The target is a TlpA family protein disulfide reductase from Halohasta.

Target sequence: MNRRRLLAGLAGVGVVGGGWAASSGWAADDGAIDDTPTAEFTVETIDAPGSSAGTLTVPGNRPMLVDFVSVGCEVCSDSMPALTEFQETRRESLRFVSLSTDPVGFSVEQSSLREWWADHDGAWPLGVDSQLSVANRLDVSSVPTAVVIDSEGQIRGRTSGRKSIEKLDSLVEPVL

Starting minibinder sequence: SPKELIEFLQDSFEYAQSMVSNEEQIKDFEKLHPVYVQLIFLIKSGDDSEETIEEIKELFKEFIELFEKIVNQ

Co-folded model of the target and the binder:
């Protein structure tokens, strides 16, 4: 998108967006599980414990848990012990990837994300979604959030907030 | 529509990120990112309470101000 077109769109959306939000309320239609399959896509991964820099296909040919985190998120840190234990138990039946919503390459260095991962015993693929393009595709609205996608790309569950083994078991039940 | 607003914000964020090259732009982009994330998350939440709608409007204004500072260097 070129600068002139973007700036023109920006002015138009600003006026319409403000009026739309103010005048009609903007009732979202989410809150239900979307049973339209998501198209297969890739995420960028970094070098970290259990993770090699590169790309990883989502969902691939197995059910997958996609976890969204941030290094500044205390609830995310508090949830890592449960996620680590769960991953060790389920790694043969379920693929795992965690995606950071941090601005990696700007205010958060990749090494800081890697250190956070190591400090919390992360041992599976770790990627970056600083632009929230994957989060938007998967209807994620907070961190921490875990999304379960079956091998055909359909979202089967989503859970936000502090994670426990019990919550994670319930989340993945539809794909086991 | 919420979908169109999200697409606009994502396109604008990508453009602003591509324009970052000097220290002042880096500092402004570091402020833009949390505003962008909170905007996207609030819009996606579907919460249409008066408080949330007002917060979205304030964040959108802040997003535009920071976006313009970055791209009009």
């Amino acid at each position: 998108m070129n600068r002139r077109r973007l700036l023109a769109g920006l002015a138009g959306v600003g006026v319409v967006g403000g009026g739309w939000a103010a005048s009609s309320g903007w009732a979202a239609d989410d809150g239900a599980i979307d049973d339209t399959p998501t198209a297969e896509f890739t995420v960028e991964t970094i070098d970290a414990p259990g993770s090699s820099a590169g790309t990883l296909t989502v969902p691939g040919n197995r059910p997958m848990l996609v976890d969204f985190v941030s290094v500044g998120c205390e609830v995310c840190s508090d949830s890592m012990p449960a996620l680590t234990e769960f991953q060790e138990t389920r790694r043969e039946s379920l693929r795992f990837v965690s995606l950071s919503t941090d601005p990696v390459g700007f205010s958060v260095e990749q090494s800081s994300l890697r250190e956070w991962w190591a400090d919390h015993d992360g041992a599976w693929p770790l990627g970056v979604d600083s632009q929230l393009s994957v989060a938007n595709r998967l209807d994620v609205s907070s961190v921490p959030t875990a999304v379960v996608i079956d091998s055909e790309g359909q979202i089967r569950g989503r859970t936000s907030g502090r994670k426990s083994i019990e919550k994670l078991d319930s989340l993945v039940e539809p794909v086991l | 529509s919420p979908k169109e607003l999200i697409e606009f914000l994502q396109d604008s964020f990508e453009y602003a990120q591509s324009m970052v090259s000097n220290e002042e732009q880096i500092k402004d982009f570091e402020k833009l990112h949390p505003v962008y994330v909170q905007l996207i998350f609030l819009i996606k939440s579907g919460d249409d309470s008066e408080e949330t709608i007002e917060e979205i409007k304030e964040l959108f204004k802040e997003f535009i101000e920071l976006f313009e500072k970055i791209v009009n260097q």

All structures and effects on binding described here are computed, and none is measured.

What does Pro2Asn/Ser45Ala/Phe60Met do to the starting design, our first template? Binder Pro2 rests on target Trp20, Ser45 grazes target Ser141, and Phe60 lies against target Val13. The variant is predicted to be neutral, so the template stays. Asn2 sits against target Trp26 instead, while Ala45 and Met60 keep the old contacts. Methionine is probably large and nonpolar enough to stand in for the ring.

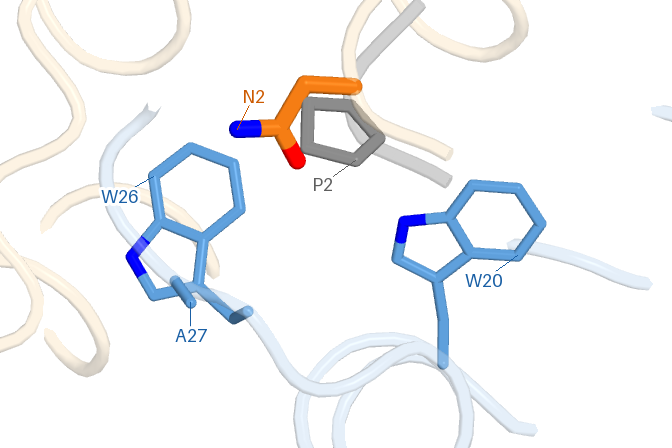
Pro2Asn, with the old side chain gray, the new one orange, and target Trp20, Trp26 and Ala27 blue. These views use one predicted model apiece and draw its polar contacts as dashes; the text follows the consensus of the predictions, so the two can differ.

How does Phe8Leu/Val20Met fare? Phe8, in the binder's first helix, covers target Gly9, Leu10 and Val13, and the loop residue Val20 touches target Phe106. The modelled interface is about as good as before, and neither replacement is kept. Leu8 no longer reaches target Val13, but binder Leu5 takes up that contact, and Met20 stays on target Phe106. Neighbouring nonpolar side chains seem able to compensate for the smaller leucine.

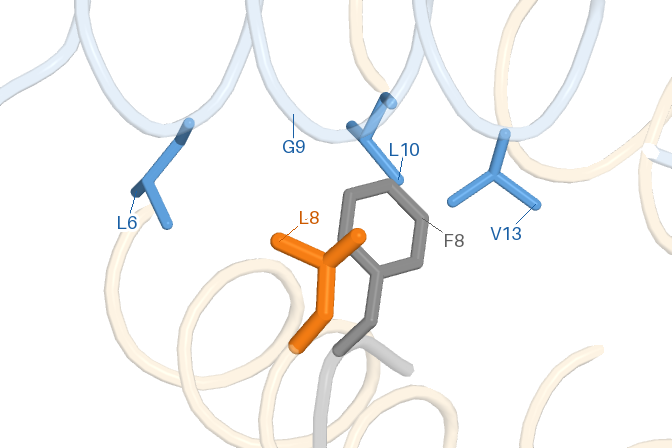
Phe8Leu beside target Leu6, Gly9, Leu10 and Val13.

What follows from Phe8Leu/Tyr36Met/Phe41Trp? Besides Phe8 on the target helix, this changes the binder's second helix, where Tyr36 hydrogen-bonds to the backbone of target Gln131 and Phe41 lies across target Leu132 and Val140 through Val143. The result is a predicted loss, and the template is retained. The variant cannot be placed reliably, so its contacts are unknown. Since Phe8Leu is tolerated in the previous variant, suspicion falls on the missing tyrosine hydroxyl or the bulkier tryptophan.

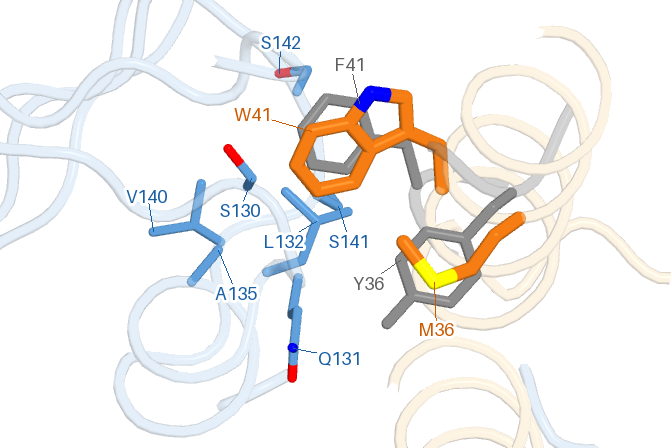
Phe41Trp and Tyr36Met near target Gln131, Leu132 and Val140 through Ser142.

What is the effect of Phe29Asp/Ile43Val/Phe67Tyr? Binder Phe29 meets target Phe106, Ile43 meets target Trp26, and Phe67 sits against target Leu6 and Leu10. This combination is predicted to be deleterious and is dropped. No dependable binding geometry emerges. Each replacement makes a nonpolar contact residue smaller or more polar, which plausibly suits these hydrophobic partners poorly, though their effects cannot be separated.

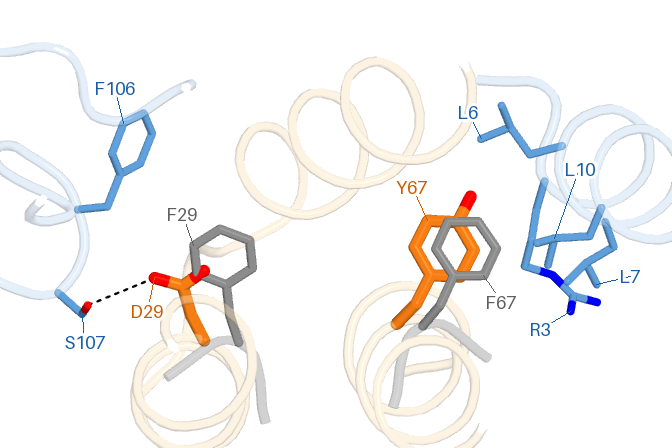
Phe67Tyr and Phe29Asp with target Leu6, Leu7, Leu10 and Phe106.

How does the interface respond to Pro2Arg/Tyr36Asn/Ile64Asn? In the template, Pro2 touches target Trp20, Tyr36 lies against target Gln131 and Leu132, and Ile64 contacts target Leu10. The modelled interface deteriorates sharply, so the template stands. Without a trustworthy placement, the cause can only be inferred. Asparagine is probably too short to replace the tyrosine, and at position 64 it puts a polar group where a hydrophobic one met the target.

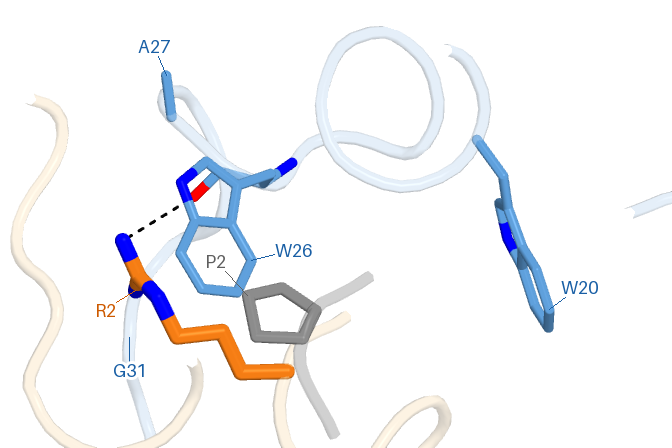
Pro2Arg near target Trp20, Trp26, Ala27 and Gly31.

What happens with His33Thr/Tyr36Asn/Phe41His? All three lie in the binder's second helix. His33 hydrogen-bonds to the target backbone at Thr101 and Ser130, Tyr36 does so at Gln131, and Phe41 covers the target loop from Val140 to Val143. A large predicted loss rules the variant out, and its position on the target is uncertain. The shorter side chains at 33 and 36 may fail to reach the backbone. Every variant so far that replaces Tyr36 loses ground, which suggests that it matters, although it never changes alone.

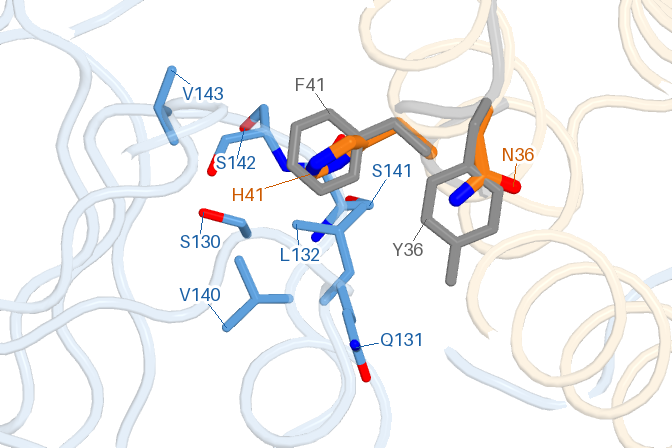
Phe41His and Tyr36Asn, laid onto the earlier design's pose, with target Ser130 through Leu132 and Val140 through Val143.

Where does Tyr15Thr/Ile43Val/Asn72Ser lead? Binder Tyr15 leans on target Arg3 and Leu6, Ile43 touches target Trp26, and Asn72 hydrogen-bonds to target Arg3. The prediction is essentially unchanged, and so the template remains. Thr15 and Ser72 make no lasting contact, and Val43 only skims target Trp20 and Trp26. The lost contacts apparently contribute little, which also makes Ile43Val a less likely cause of the earlier loss with Phe29Asp and Phe67Tyr.

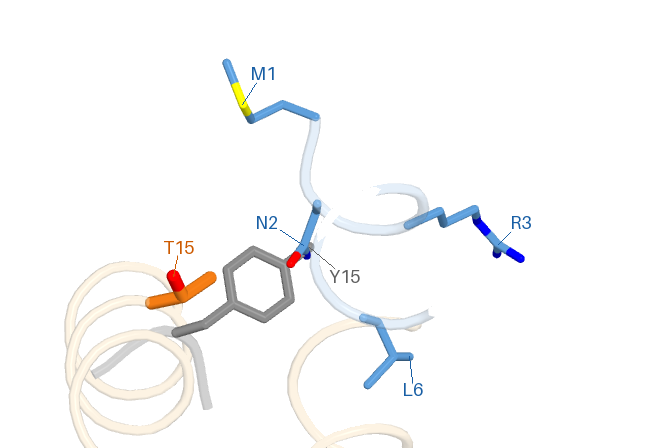
Tyr15Thr beside target Met1, Asn2, Arg3 and Leu6.

What comes of Pro2Asn/Leu5Lys/Ile40Phe? Binder Pro2 rests on target Trp20, Leu5 just reaches target Val13, and Ile40 contacts target Leu132. The modelled interface improves greatly, and this variant becomes the template. Asn2 meets target Trp26, Lys5 lies along target Trp20 and Trp26, and Phe40 extends from target Leu132 to Ala135 and Asn136. Binder Gln10 also gains a hydrogen bond to the backbone of target Gln131. The phenyl ring probably fills space that isoleucine leaves open, while lysine's long chain and positive charge can suit tryptophan rings. This variant alone cannot apportion the credit.

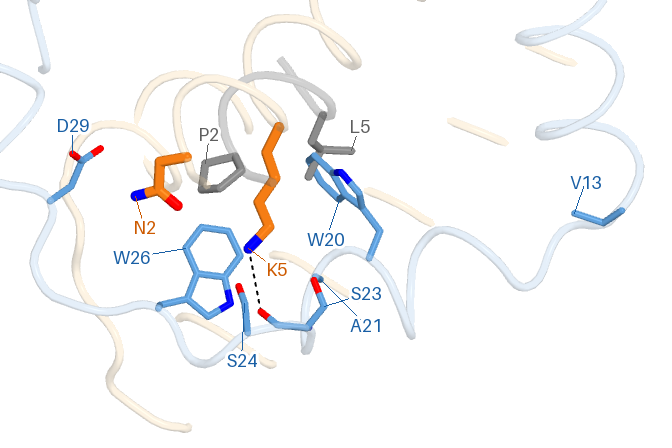
Leu5Lys and Pro2Asn with target Val13, Trp20, Trp26 and Asp29.

How does Phe13Tyr/Glu14Lys affect this new template? Binder Phe13 lies against target Gln131, which Glu14 only brushes. The pair is predicted to be beneficial, and both replacements join the template. Tyr13 keeps the ring contact, and Lys14 now settles against target Gln131 too. Elsewhere, binder Ser12 gains contact with target Leu10, and His33 trades a hydrogen bond to the target backbone at Ser130 for one at Thr101. Closer packing around Gln131 may explain the gain, but either replacement could be responsible.

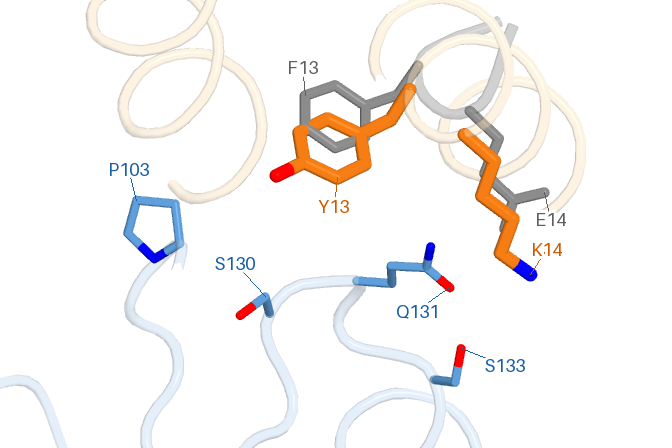
Phe13Tyr and Glu14Lys near target Pro103, Ser130, Gln131 and Ser133.

What does Met19Lys/Glu30Asp bring? Binder Met19 has no persistent partner on the target, and Glu30 touches target Ser107. There is neither a predicted gain nor a loss, and the pair is set aside. Asp30 adds a hydrogen bond to target Ser107, but binder Lys5, Phe8 and Ser12 each lose some packing. The new bond may be offset by those losses, or may be worth little in competition with water.

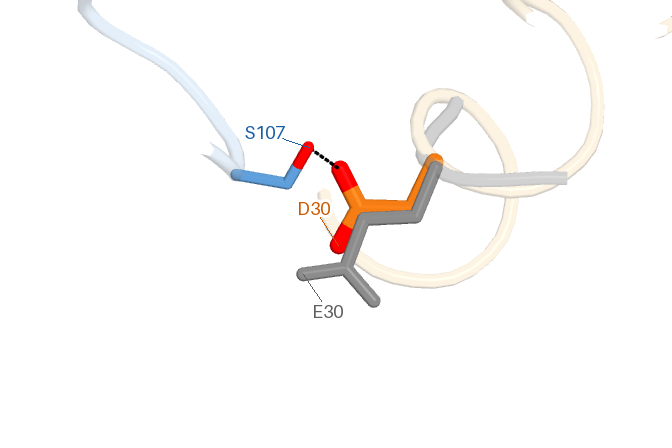
Glu30Asp beside target Ser107.

How does Lys57Glu/Glu68Asn turn out? Both positions are in the binder's third helix, where Lys57 grazes target Gly17 and Glu68 grazes target Leu7. The variant is predicted to be neutral and is not adopted. The binder shifts, leaving Glu57 in faint contact with target Ala22 and Ala27, and Asn68 with target Leu10 and Ala11. Its first helix gains some contacts and loses others, so this part of the target seems to accept more than one arrangement.

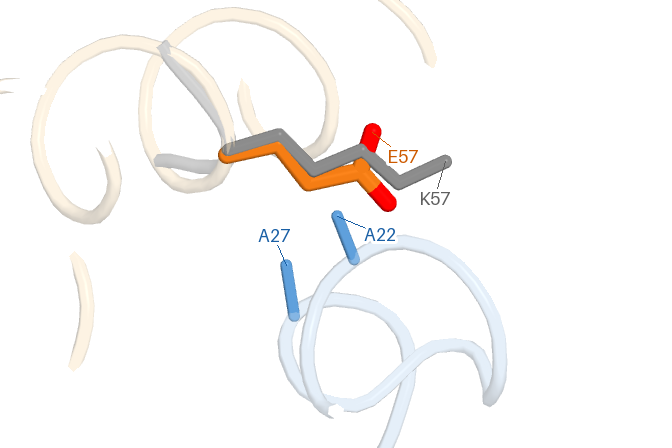
Lys57Glu, with the old binder laid onto the new pose, near target Ala22 and Ala27.

What results from Glu30Asp/Phe40Ile? Binder Glu30 touches target Ser107, and Phe40, here returned to its starting identity, spans target Leu132, Ala135 and Asn136. The modelled interface deteriorates, so the template keeps both residues. Asp30 again hydrogen-bonds to target Ser107, but Ile40 reaches only target Leu132, and binder Gln10 loses its hydrogen bonds to target Gln131 and Asn136. Because Glu30Asp is tolerated alongside Met19Lys, removal of the ring is the likelier cause.

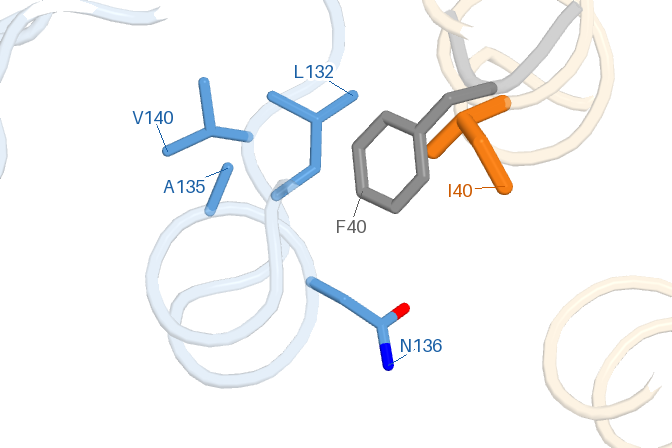
Phe40Ile with target Leu132, Ala135, Asn136 and Val140.

What is the outcome of Gln10Leu/Lys57Glu? Binder Gln10 hydrogen-bonds to target Asn136 and to the target backbone at Gln131 and Leu132, while Lys57 lightly touches target Gly17. The modelled interface holds level, and the template is unchanged. The new leucine lies against target Asn136 without those bonds, and Glu57 makes only glancing contacts. Nonpolar packing may compensate, since burying a leucine does not carry the cost of stripping water from an amide.

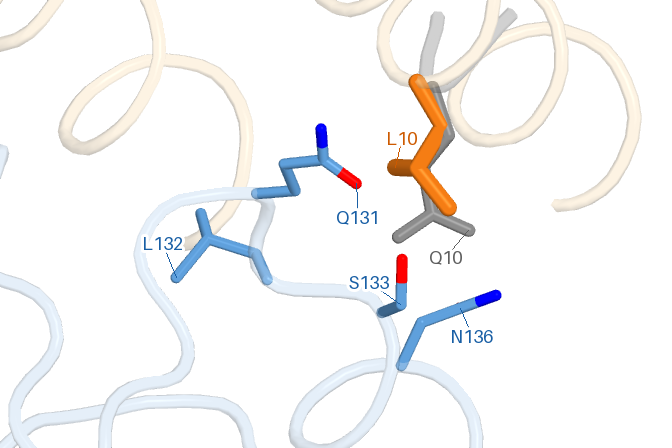
Gln10Leu near target Gln131, Leu132, Ser133 and Asn136.

How does Asp48Thr/Leu66Asp/Glu68Asn compare with the template? Binder Asp48, in a loop, and Leu66, in the third helix, have no regular contact with the target, and Glu68 scarcely reaches target Leu7. The predicted effect is neutral, and none is carried forward. The binder shifts and gives up some packing at Phe8 and Ser12. None of the new side chains holds on to the target, which probably explains the tolerance.

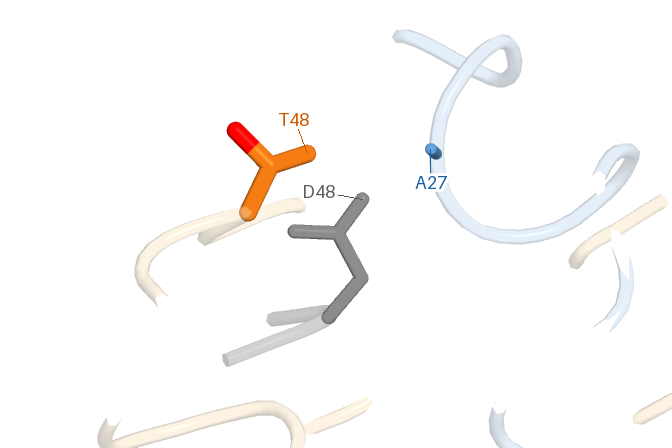
Asp48Thr with target Ala27.

What does Lys3Leu/Phe41Leu do? Binder Lys3 brushes target Asp29, and Phe41 covers the target loop from Val140 to Val143. This variant is predicted to be neutral, leaving the template in place. Leu3 has no stable partner, and Leu41 touches only target Ser141 and Ser142. A smaller hydrophobic side chain appears sufficient here. The earlier losses with tryptophan and histidine say less about this position, because both variants also replace Tyr36.

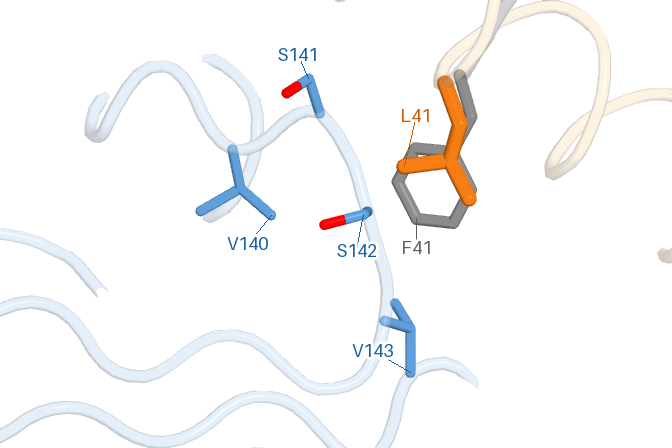
Phe41Leu beside target Val140, Ser141, Ser142 and Val143.

How does the template respond to Glu4Ile/Tyr13Ser? Binder Glu4 makes no consistent contact, and Tyr13 lies against target Gln131. The outcome is a predicted loss, and the variant is discarded. Ile4 likewise finds no partner. Ser13 hydrogen-bonds to target Gln131 and binder Lys14 to target Ser133, but binder Asn2 loses its bond to target Asp29, and Lys44 loses packing and a backbone bond at target Asn136. The new bonds probably do not make up for the ring, although an indirect effect of Glu4Ile cannot be excluded.

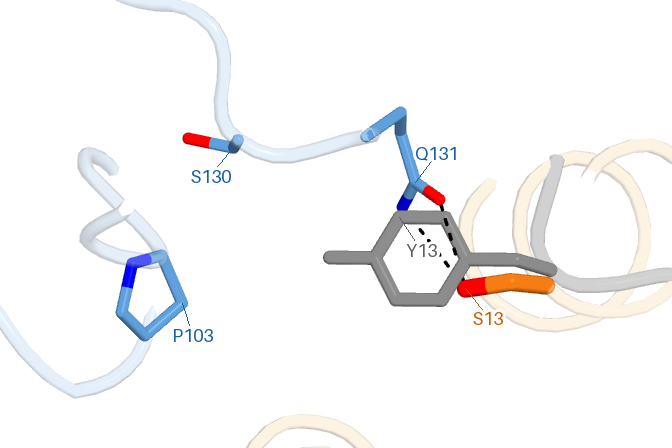
Tyr13Ser near target Pro103, Ser130 and Gln131.

The best design overall carries Pro2Asn/Leu5Lys/Phe13Tyr/Glu14Lys/Ile40Phe. It shows a large predicted gain over the start, and its interface is modelled with confidence.

Final sequence: SNKEKIEFLQDSYKYAQSMVSNEEQIKDFEKLHPVYVQLFFLIKSGDDSEETIEEIKELFKEFIELFEKIVNQ

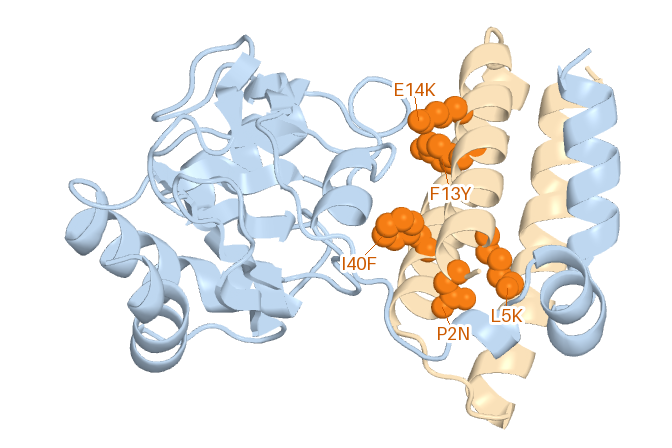
The whole final complex, with the target pale blue, the binder pale orange, and the side chains that differ from the start as orange spheres.

Against this target, the predictions favor aromatic side chains around the target stretch from Gln131 to Asn136. The best-supported choice is binder Phe40 over isoleucine, followed by a ring at position 13 and by Tyr36, whose hydroxyl can reach the target backbone. Binder Lys14 beside target Gln131, Lys5 on target Trp20 and Trp26, and Asn2 near target Asp29 belong to favorable combinations, though their separate contributions are unknown. With similar caution, the predictions favor keeping binder His33 for its hydrogen bond to the target backbone, Phe29 against target Phe106, and Phe67 against target Leu6, Leu7 and Leu10.

Binder positions 8 and 41 accept leucine and position 60 accepts methionine, so hydrophobic character seems enough there. Variants that change peripheral positions such as 19, 48, 57, 66 and 68 bring no predicted benefit. What the predictions chiefly discourage is exchanging the binder's central rings for small or polar side chains, even when the exchange offers a new hydrogen bond.